Nanobody design against a YceI-like domain

The site on this target, a lipid/polyisoprenoid-binding YceI-like domain-containing protein from a Gammaproteobacteria bacterium, mixes aspartate and glutamate with glycine, threonine and valine across strands and loops. A binder covering it must make up for the water stripped from carboxylates and exposed backbone while fitting the nonpolar surface between them.

Target sequence: MSNKFGYPFLHVTGDVQVKPGKGILRRVVLNGLTTAGDLTLYDSLTETGTVIAVLHLDPTTSISVQPISFKYDARFATGLYAGFDGTLVADLTFMYE

Starting nanobody (VHH): QVQLAESGGGLVQAGGSLRLSCAASGRTFSGYAEGWFRQAPGKERDFVAGIRIIIGTTYYADSVKGRFTITRDNYKNTLYLQMDSLKPEDTAVYYCKGGVVDGGSFYRYNVWGQGTLVTVSS

Predicted starting complex, target first:
Amino acid sequence: MSNKFGYPFLHVTGDVQVKPGKGILRRVVLNGLTTAGDLTLYDSLTETGTVIAVLHLDPTTSISVQPISFKYDARFATGLYAGFDGTLVADLTFMYE
Amino acid sequence: QVQLAESGGGLVQAGGSLRLSCAASGRTFSGYAEGWFRQAPGKERDFVAGIRIIIGTTYYADSVKGRFTITRDNYKNTLYLQMDSLKPEDTAVYYCKGGVVDGGSFYRYNVWGQGTLVTVSS
């Protein structure tokens, strides 16, 4: 019997295995962006393999401090891994199942 | 596969300078180095400086602005970090990080170097 109270989330500021095994990526929330760079989302346990998405994040898009949300609703089979390129400094929240 | 190799670390007195190099080996079209990070004992690995390869825009952590300069030699596929006015708090293992985009496919991966030790004595 699983105990589900809302979507699981993970606060992310660097390379991380968000979830091992299959699941659903609901959304990624961009909380803050210090330097431009690429965030790659992998269907994988590590920072390599099949790419779900590459988010090209650029702080020159100056707006309010409201977070920006990227809705995916996408299945992953192996795992969900978040990879920062060599320039990206960002604050994110992942919501997933 | 692409490998990254750092060099140029060593022992230097406070106020001194060092230049780090990060060479990317393997297939040059698919691999590159973009950024420098550092890790002091007992601390997390921190961003130091980065350069966006196509645009050339540079970024620096606040703690190193005005003292460190990142550059890239595209012909040699080598990333550099010039470190001037070094302080004891700059003591760390310095790592370069780069990316690999394989053949225009949906496959990507990021690559870390093995690290080079910089020790700044007072």

All structures and binding outcomes here are computational estimates, and none has been measured. Numbering runs sequentially along each chain and follows no antibody scheme. Each variant is built on, and compared with, the incumbent, the best design so far. Replacements are always in the binder.

Variant 1. R52P, R108K and Y109V come together. In CDR2, Arg52 forms salt bridges with target Asp38 and Asp85 and hydrogen-bonds to Thr87. In CDR3, Arg108 pairs with target Asp38 and rests on Val54, while Tyr109 lies against Thr48. The variant is a far poorer predicted binder, with no reliable pose. Losing the charge at 52 is a plausible cause, though the three effects cannot be separated.

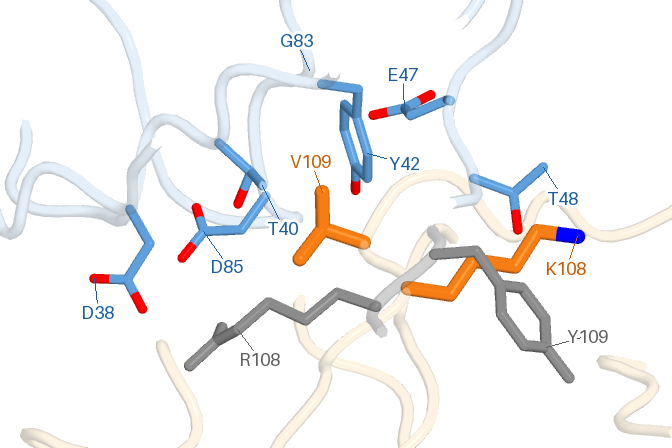
R108K and Y109V on the incumbent's pose near target Asp38, Glu47 and Thr48, with old side chains gray, new ones orange and target residues blue. In every panel, a dashed line is a polar contact in that particular model; the discussion ignores those that don't recur across predictions.

Variant 2. Y59L changes a CDR2 tyrosine lying on target Thr35 and Ala36. K97Y changes a CDR3 lysine that pairs with target Asp15 and Glu47, hydrogen-bonds to the Phe84 backbone and touches Gly86. Predicted affinity decreases sharply, and the model cannot place the binder with confidence. Tyrosine probably cannot stand in for an ammonium group between carboxylates, although the leucine may share the blame.

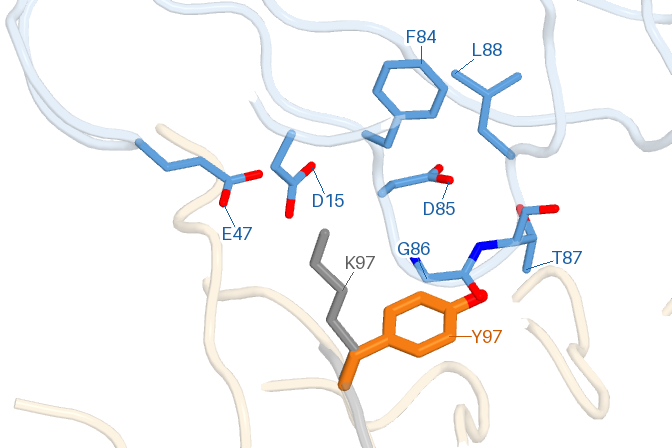
K97Y on the incumbent's pose, with target Asp15, Glu47 and Phe84.

Variant 3. R108T alone replaces the arginine that reaches target Asp38 and Val54. By the model, this variant is less likely to bind. Its pose is uncertain, but a short, branched threonine probably cannot span the surface that arginine covers.

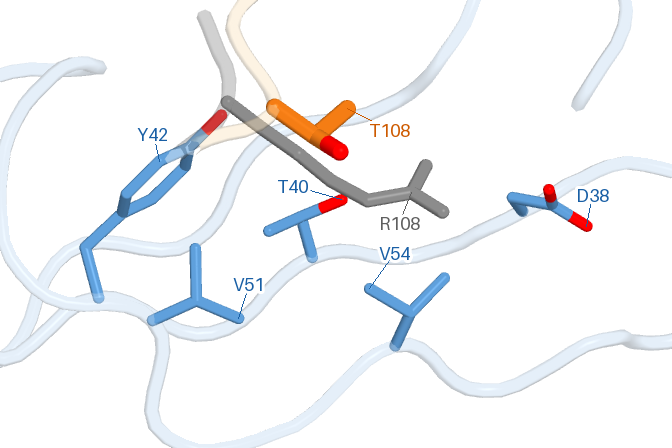
R108T, with target Asp38, Tyr42 and Val54.

Variant 4. G35A adds a methyl group to a CDR1 glycine that grazes target Gly86, and K97N shortens the lysine serving target Asp15, Glu47 and Phe84. The result is a much poorer predicted binder without a dependable pose. Asparagine, like tyrosine, leaves those acids without a countercharge, but crowding at 35 could also contribute.

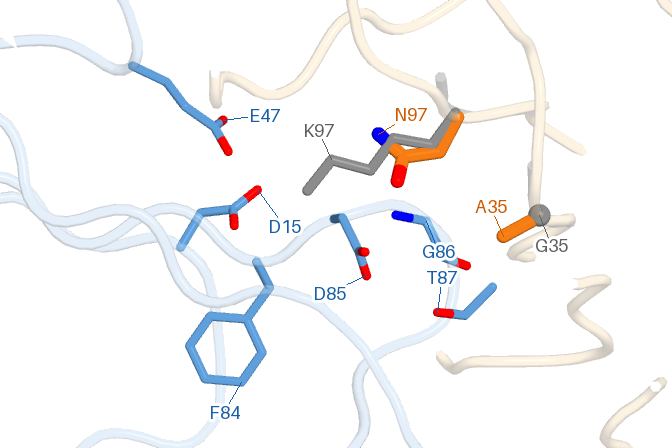
K97N and G35A on the incumbent's pose, with target Asp15, Glu47 and Gly86.

Variant 5. G50D replaces a CDR2 glycine in light contact with target Gly86 and Thr87. Predicted affinity decreases steeply, and no convincing complex emerges. The loop probably passes too close to admit a side chain, particularly a negative one on an already acidic site.

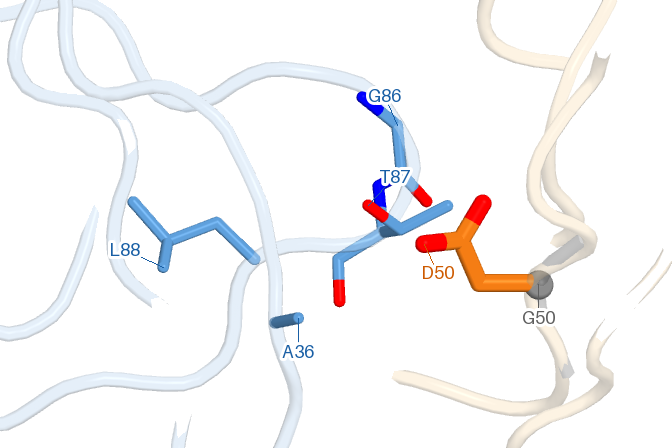
G50D on the incumbent's pose, with target Ala36, Gly86 and Thr87.

Variant 6. S30T and A33S in CDR1 join I55E in CDR2, all at positions with no persistent target contact. The variant is more likely to bind, by the model, and becomes the incumbent. Ser33 hydrogen-bonds to target Asp85 and the Gly86 backbone and touches Thr87, while Thr30 and Glu55 make no lasting contact. Binder Gly35 gains a backbone hydrogen bond to Gly86, whereas binder Phe37 and Tyr109 lose their packing on Gly86 and Thr48, respectively. A closer fit of CDR1 to this loop may explain the gain, but no single replacement can be credited.

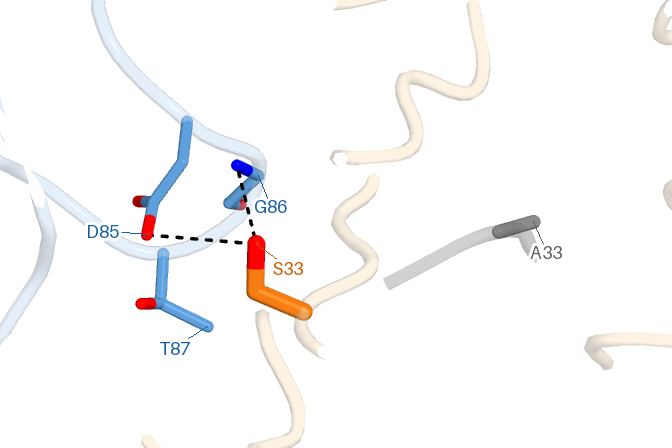
A33S, with the two binders overlaid beside target Asp85, Gly86 and Thr87.

Variant 7. G35H alters the glycine now bonded backbone to backbone with target Gly86. R108W alters the arginine that contacts target Asp38 and Val54 and hydrogen-bonds through its backbone to Tyr42. This is a far poorer predicted binder, and its placement is unresolved. Histidine may force the two backbones apart, or tryptophan may be too bulky at 108.

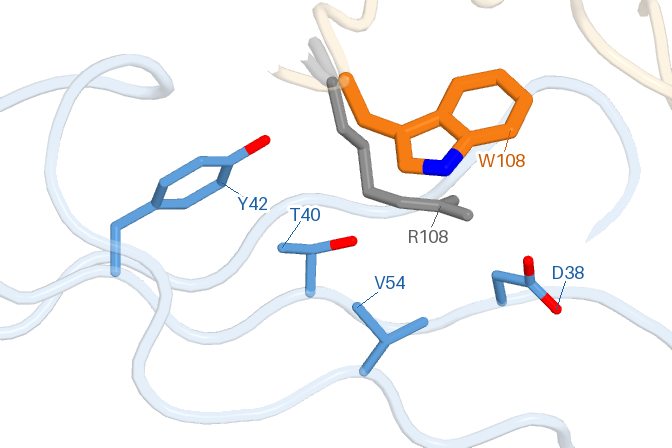
R108W on the incumbent's pose, with target Asp38, Tyr42 and Val54.

Variant 8. S33F replaces the serine nestled against target Asp85, Gly86 and Thr87. The model finds the variant much less likely to bind and offers no trustworthy pose. A position that accommodates alanine and serine probably lacks room for a phenyl ring.

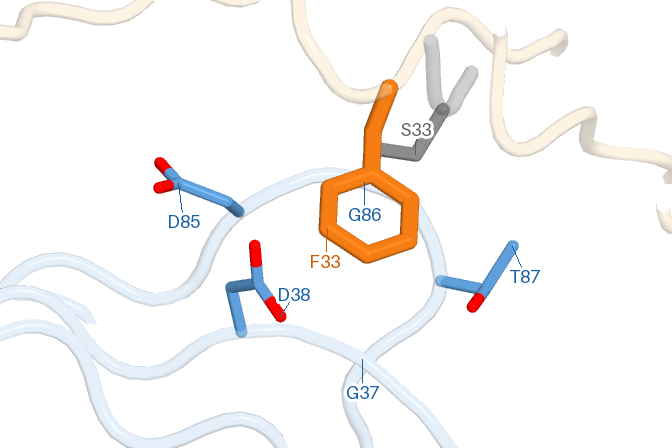
S33F, with target Asp85, Gly86 and Thr87.

Variant 9. R108E reverses the charge facing target Asp38. N110D changes a CDR3 asparagine that lies against target Glu47 and Asp85 and hydrogen-bonds to the Phe84 backbone. Predicted affinity decreases greatly, with no settled pose. Both replacements bring carboxylates toward target carboxylates, so repulsion is a likely cause, though their shares are unknown.

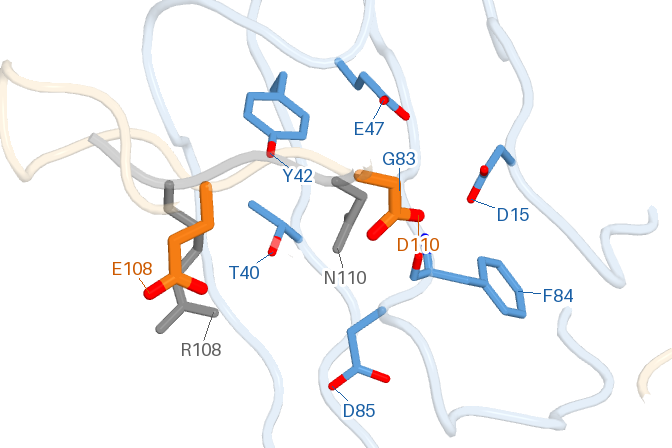
R108E and N110D on the incumbent's pose, with target Tyr42, Glu47, Phe84 and Asp85.

Variant 10. R52P, this time alone, removes the arginine that pairs with target Asp85 and bonds to Thr87. The variant is far less likely to bind, by the model, which cannot locate it reliably. Proline removes the charge and hydrogen-bond donors and may also distort CDR2. This replacement could be enough to account for variant 1.

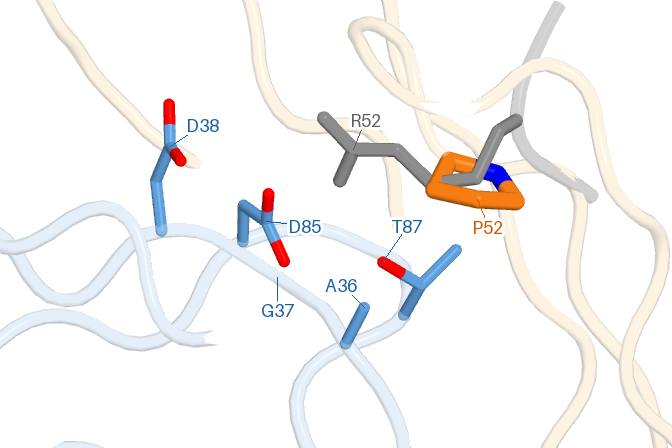
R52P, with target Asp38, Asp85 and Thr87.

Variant 11. V111S changes a CDR3 valine with no regular target contact. Predicted affinity decreases. Ser111 makes no lasting contact either, yet binder Arg52 loses its hydrogen bond to target Thr87, and binder Lys97 stops packing on Asp85. The valine may support the loop from within the nanobody.

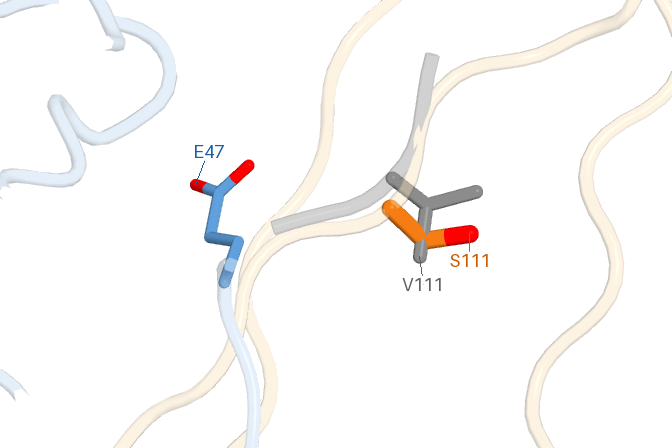
V111S, with target Glu47.

Variant 12. E34M changes a CDR1 glutamate that only brushes target Gly86 and Thr87, and T58I changes a CDR2 threonine with no stable contact. The pair gives a better predicted binder and is carried forward. Met34 touches the same residues just as lightly, Ile58 stays out of contact, and binder Tyr59 gains packing on target Ala36. Removing a negative charge may help, since Glu34 sits near target Asp85 in the starting design, but that effect is not isolated.

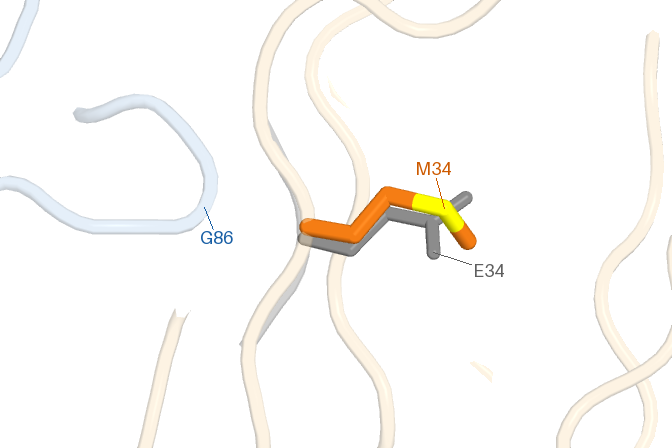
E34M, with target Gly86.

Variant 13. I54K and G104S fall at positions without sustained contact, while R108H replaces the arginine engaging target Asp38, Tyr42 and Val54. Predicted affinity is about the same, so the incumbent stays. His108 loses the salt bridge but keeps the Tyr42 backbone bond and the Val54 packing, and Lys54 and Ser104 make no steady contact. Binder Tyr59 gains a hydrogen bond to the target Ala36 backbone, and binder Phe47 leaves Thr35. Fit may matter more than positive charge at 108, unless the other replacements compensate.

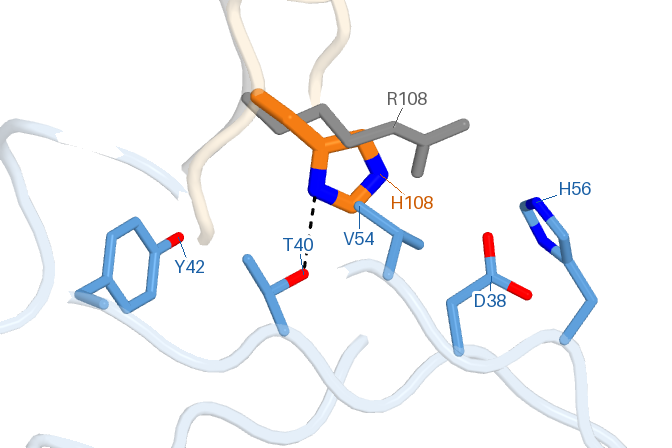
R108H, with target Asp38, Tyr42 and Val54.

Variant 14. I51D replaces a CDR2 isoleucine at the fringe of target Thr87. This yields a poorer predicted binder. Asp51 still grazes Thr87, but neighbouring Arg52 loses its hydrogen bond and packing there and touches target Gly37 instead. Binder Glu55 also comes near the like charge of target Asp58. Exchanging a hydrophobic residue for an acid probably shifts CDR2.

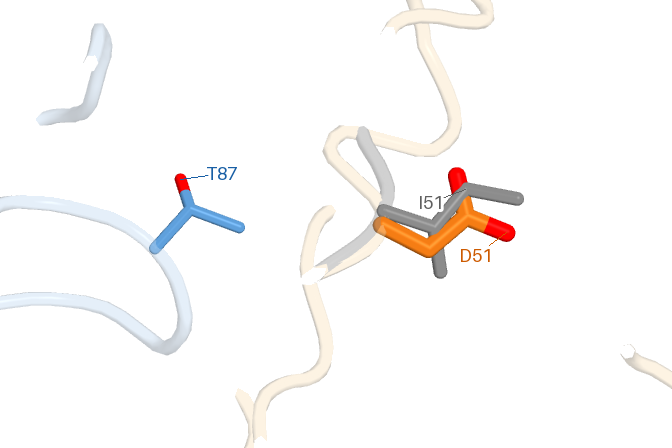
I51D, with target Thr87.

Variant 15. S33A removes the hydroxyl from the serine bonded to target Asp85 and Gly86. Y59W enlarges the ring on target Thr35 and Ala36, and Y107F changes a CDR3 tyrosine skimming target Gly49. By the model, the variant is about as likely to bind as the incumbent, which is retained. Ala33 packs on Asp85 and Thr87 without hydrogen bonds, and Trp59 extends to target Pro59. Phe107 has no regular contact, and binder Tyr32 leaves target Asp38. Small size may count for more than the hydroxyl at 33, or tryptophan may offset the loss.

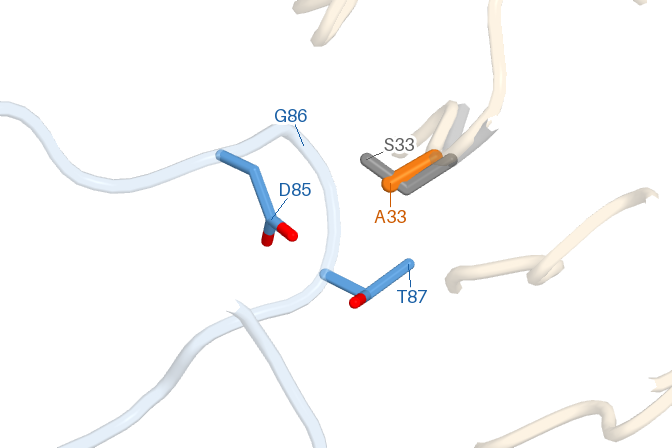
S33A, with target Asp85, Gly86 and Thr87.

Variant 16. G50Q enlarges the glycine beside target Thr87. R52Y replaces the arginine that bridges target Asp38 and Asp85, bonds to Thr87 and touches Ala36. Predicted affinity decreases sharply, and the binding mode is undetermined. Crowding at 50 and loss of charge at 52 each fit earlier results, and either might suffice.

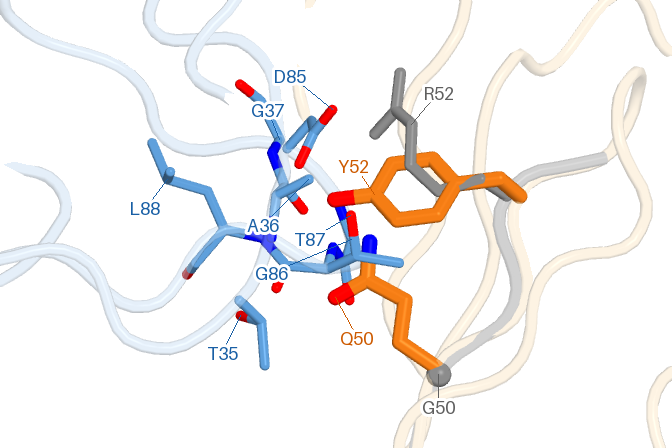
R52Y and G50Q on the incumbent's pose, with target Ala36, Asp85 and Thr87.

Variant 17. S33E, G50D and R52K change the serine on target Asp85 and Gly86, the glycine by Thr87, and the arginine between Asp38 and Asp85. The combination is a far poorer predicted binder with no credible pose. G50D is damaging alone, and Glu33 would probably repel Asp85, so this says little about whether lysine can serve at 52.

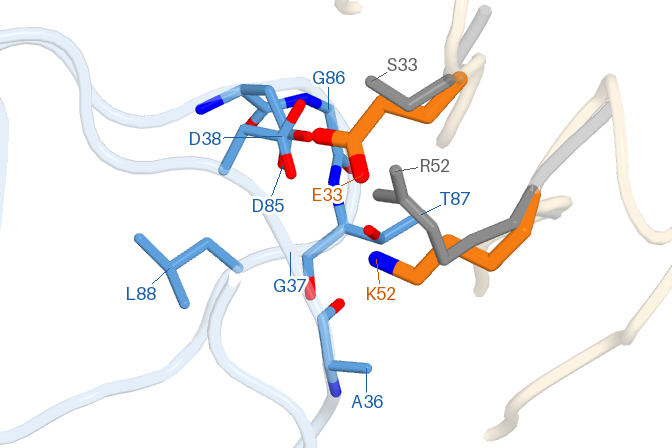
R52K and S33E on the incumbent's pose, with target Asp38, Asp85 and Thr87.

Variant 18. G31I replaces a CDR1 glycine that has no consistent target contact. Predicted affinity increases, and the variant becomes the incumbent. Ile31 makes no lasting contact either. Binder Arg52 gains packing on target Gly37, while binder Ser33 loses packing on Asp85. These contacts do not explain the gain, though a less flexible CDR1 might.

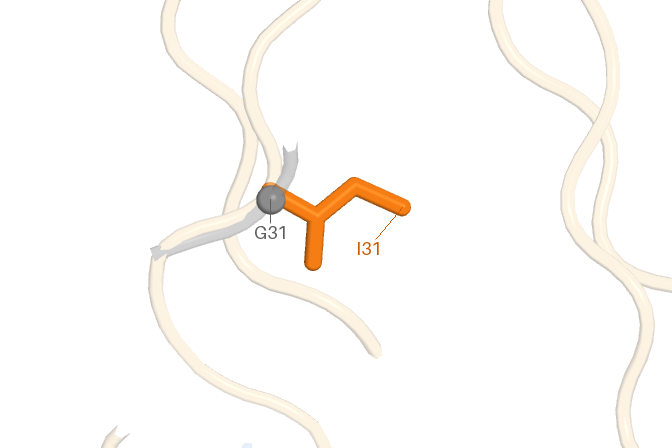
G31I, with no target residue near enough to draw.

Variant 19. G103P replaces a CDR3 glycine that does not regularly meet the target. Predicted affinity is essentially unchanged, and the incumbent stands. Pro103 also stays clear, suggesting that this part of the loop tolerates a more constrained backbone.

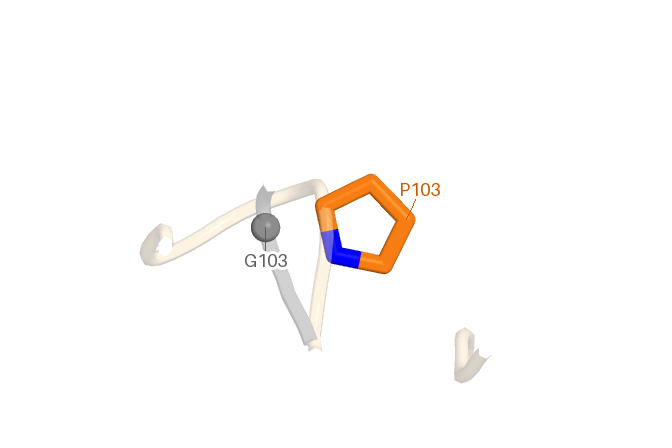
G103P, with no target residue close enough to show.

The best design overall is variant 18, carrying S30T, G31I, A33S, E34M, I55E and T58I. It is a far better predicted binder than the starting nanobody, although confidence in its modelled interface is only moderate.

Final sequence: QVQLAESGGGLVQAGGSLRLSCAASGRTFTIYSMGWFRQAPGKERDFVAGIRIIEGTIYYADSVKGRFTITRDNYKNTLYLQMDSLKPEDTAVYYCKGGVVDGGSFYRYNVWGQGTLVTVSS

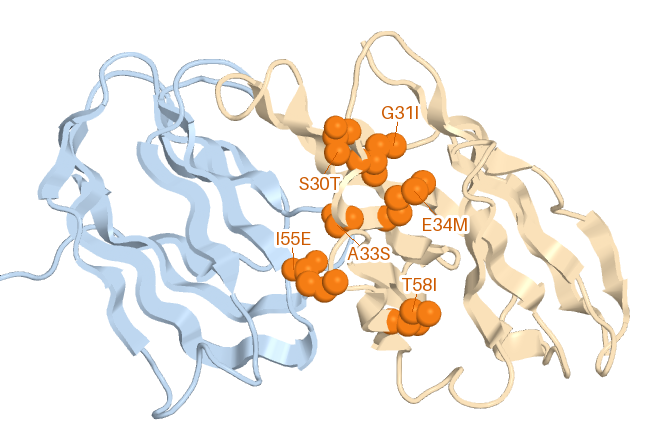
The final complex, with the target pale blue, the binder pale orange and side chains that differ from the start as orange spheres.

The predictions favor a binder that meets the target's acids with positive charges and hydrogen-bond donors. Binder Arg52 bridges target Asp38 and Asp85 and bonds to Thr87. Lys97 pairs with target Asp15, and Asn110 bonds to Glu47, with both also bonding to the Phe84 backbone, although neither is replaced alone. Position 108 appears to need a side chain that lies on target Val54 while its backbone bonds to Tyr42. Arginine adds a salt bridge to Asp38 there, but histidine is tolerated in one combination.

Against target Asp85, Gly86 and Thr87, the predictions favor small binder residues: serine or perhaps alanine at 33, glycine at 50 and, less certainly, glycine at 35. Aromatic residues supply packing and further bonds, with binder Tyr32 on target Asp38 and Asp85, Phe37 on Gly86, Phe47 on Thr35 and Val89, Tyr59 on Thr35 and Ala36, and Trp112 bonded to Asp15. Behind the interface, the predictions favor keeping binder Ile51 and Val111 hydrophobic and placing isoleucine at 31. They argue against proline at 52, threonine at 108, bulk beside the target's Gly86 loop, and new carboxylates facing its acids.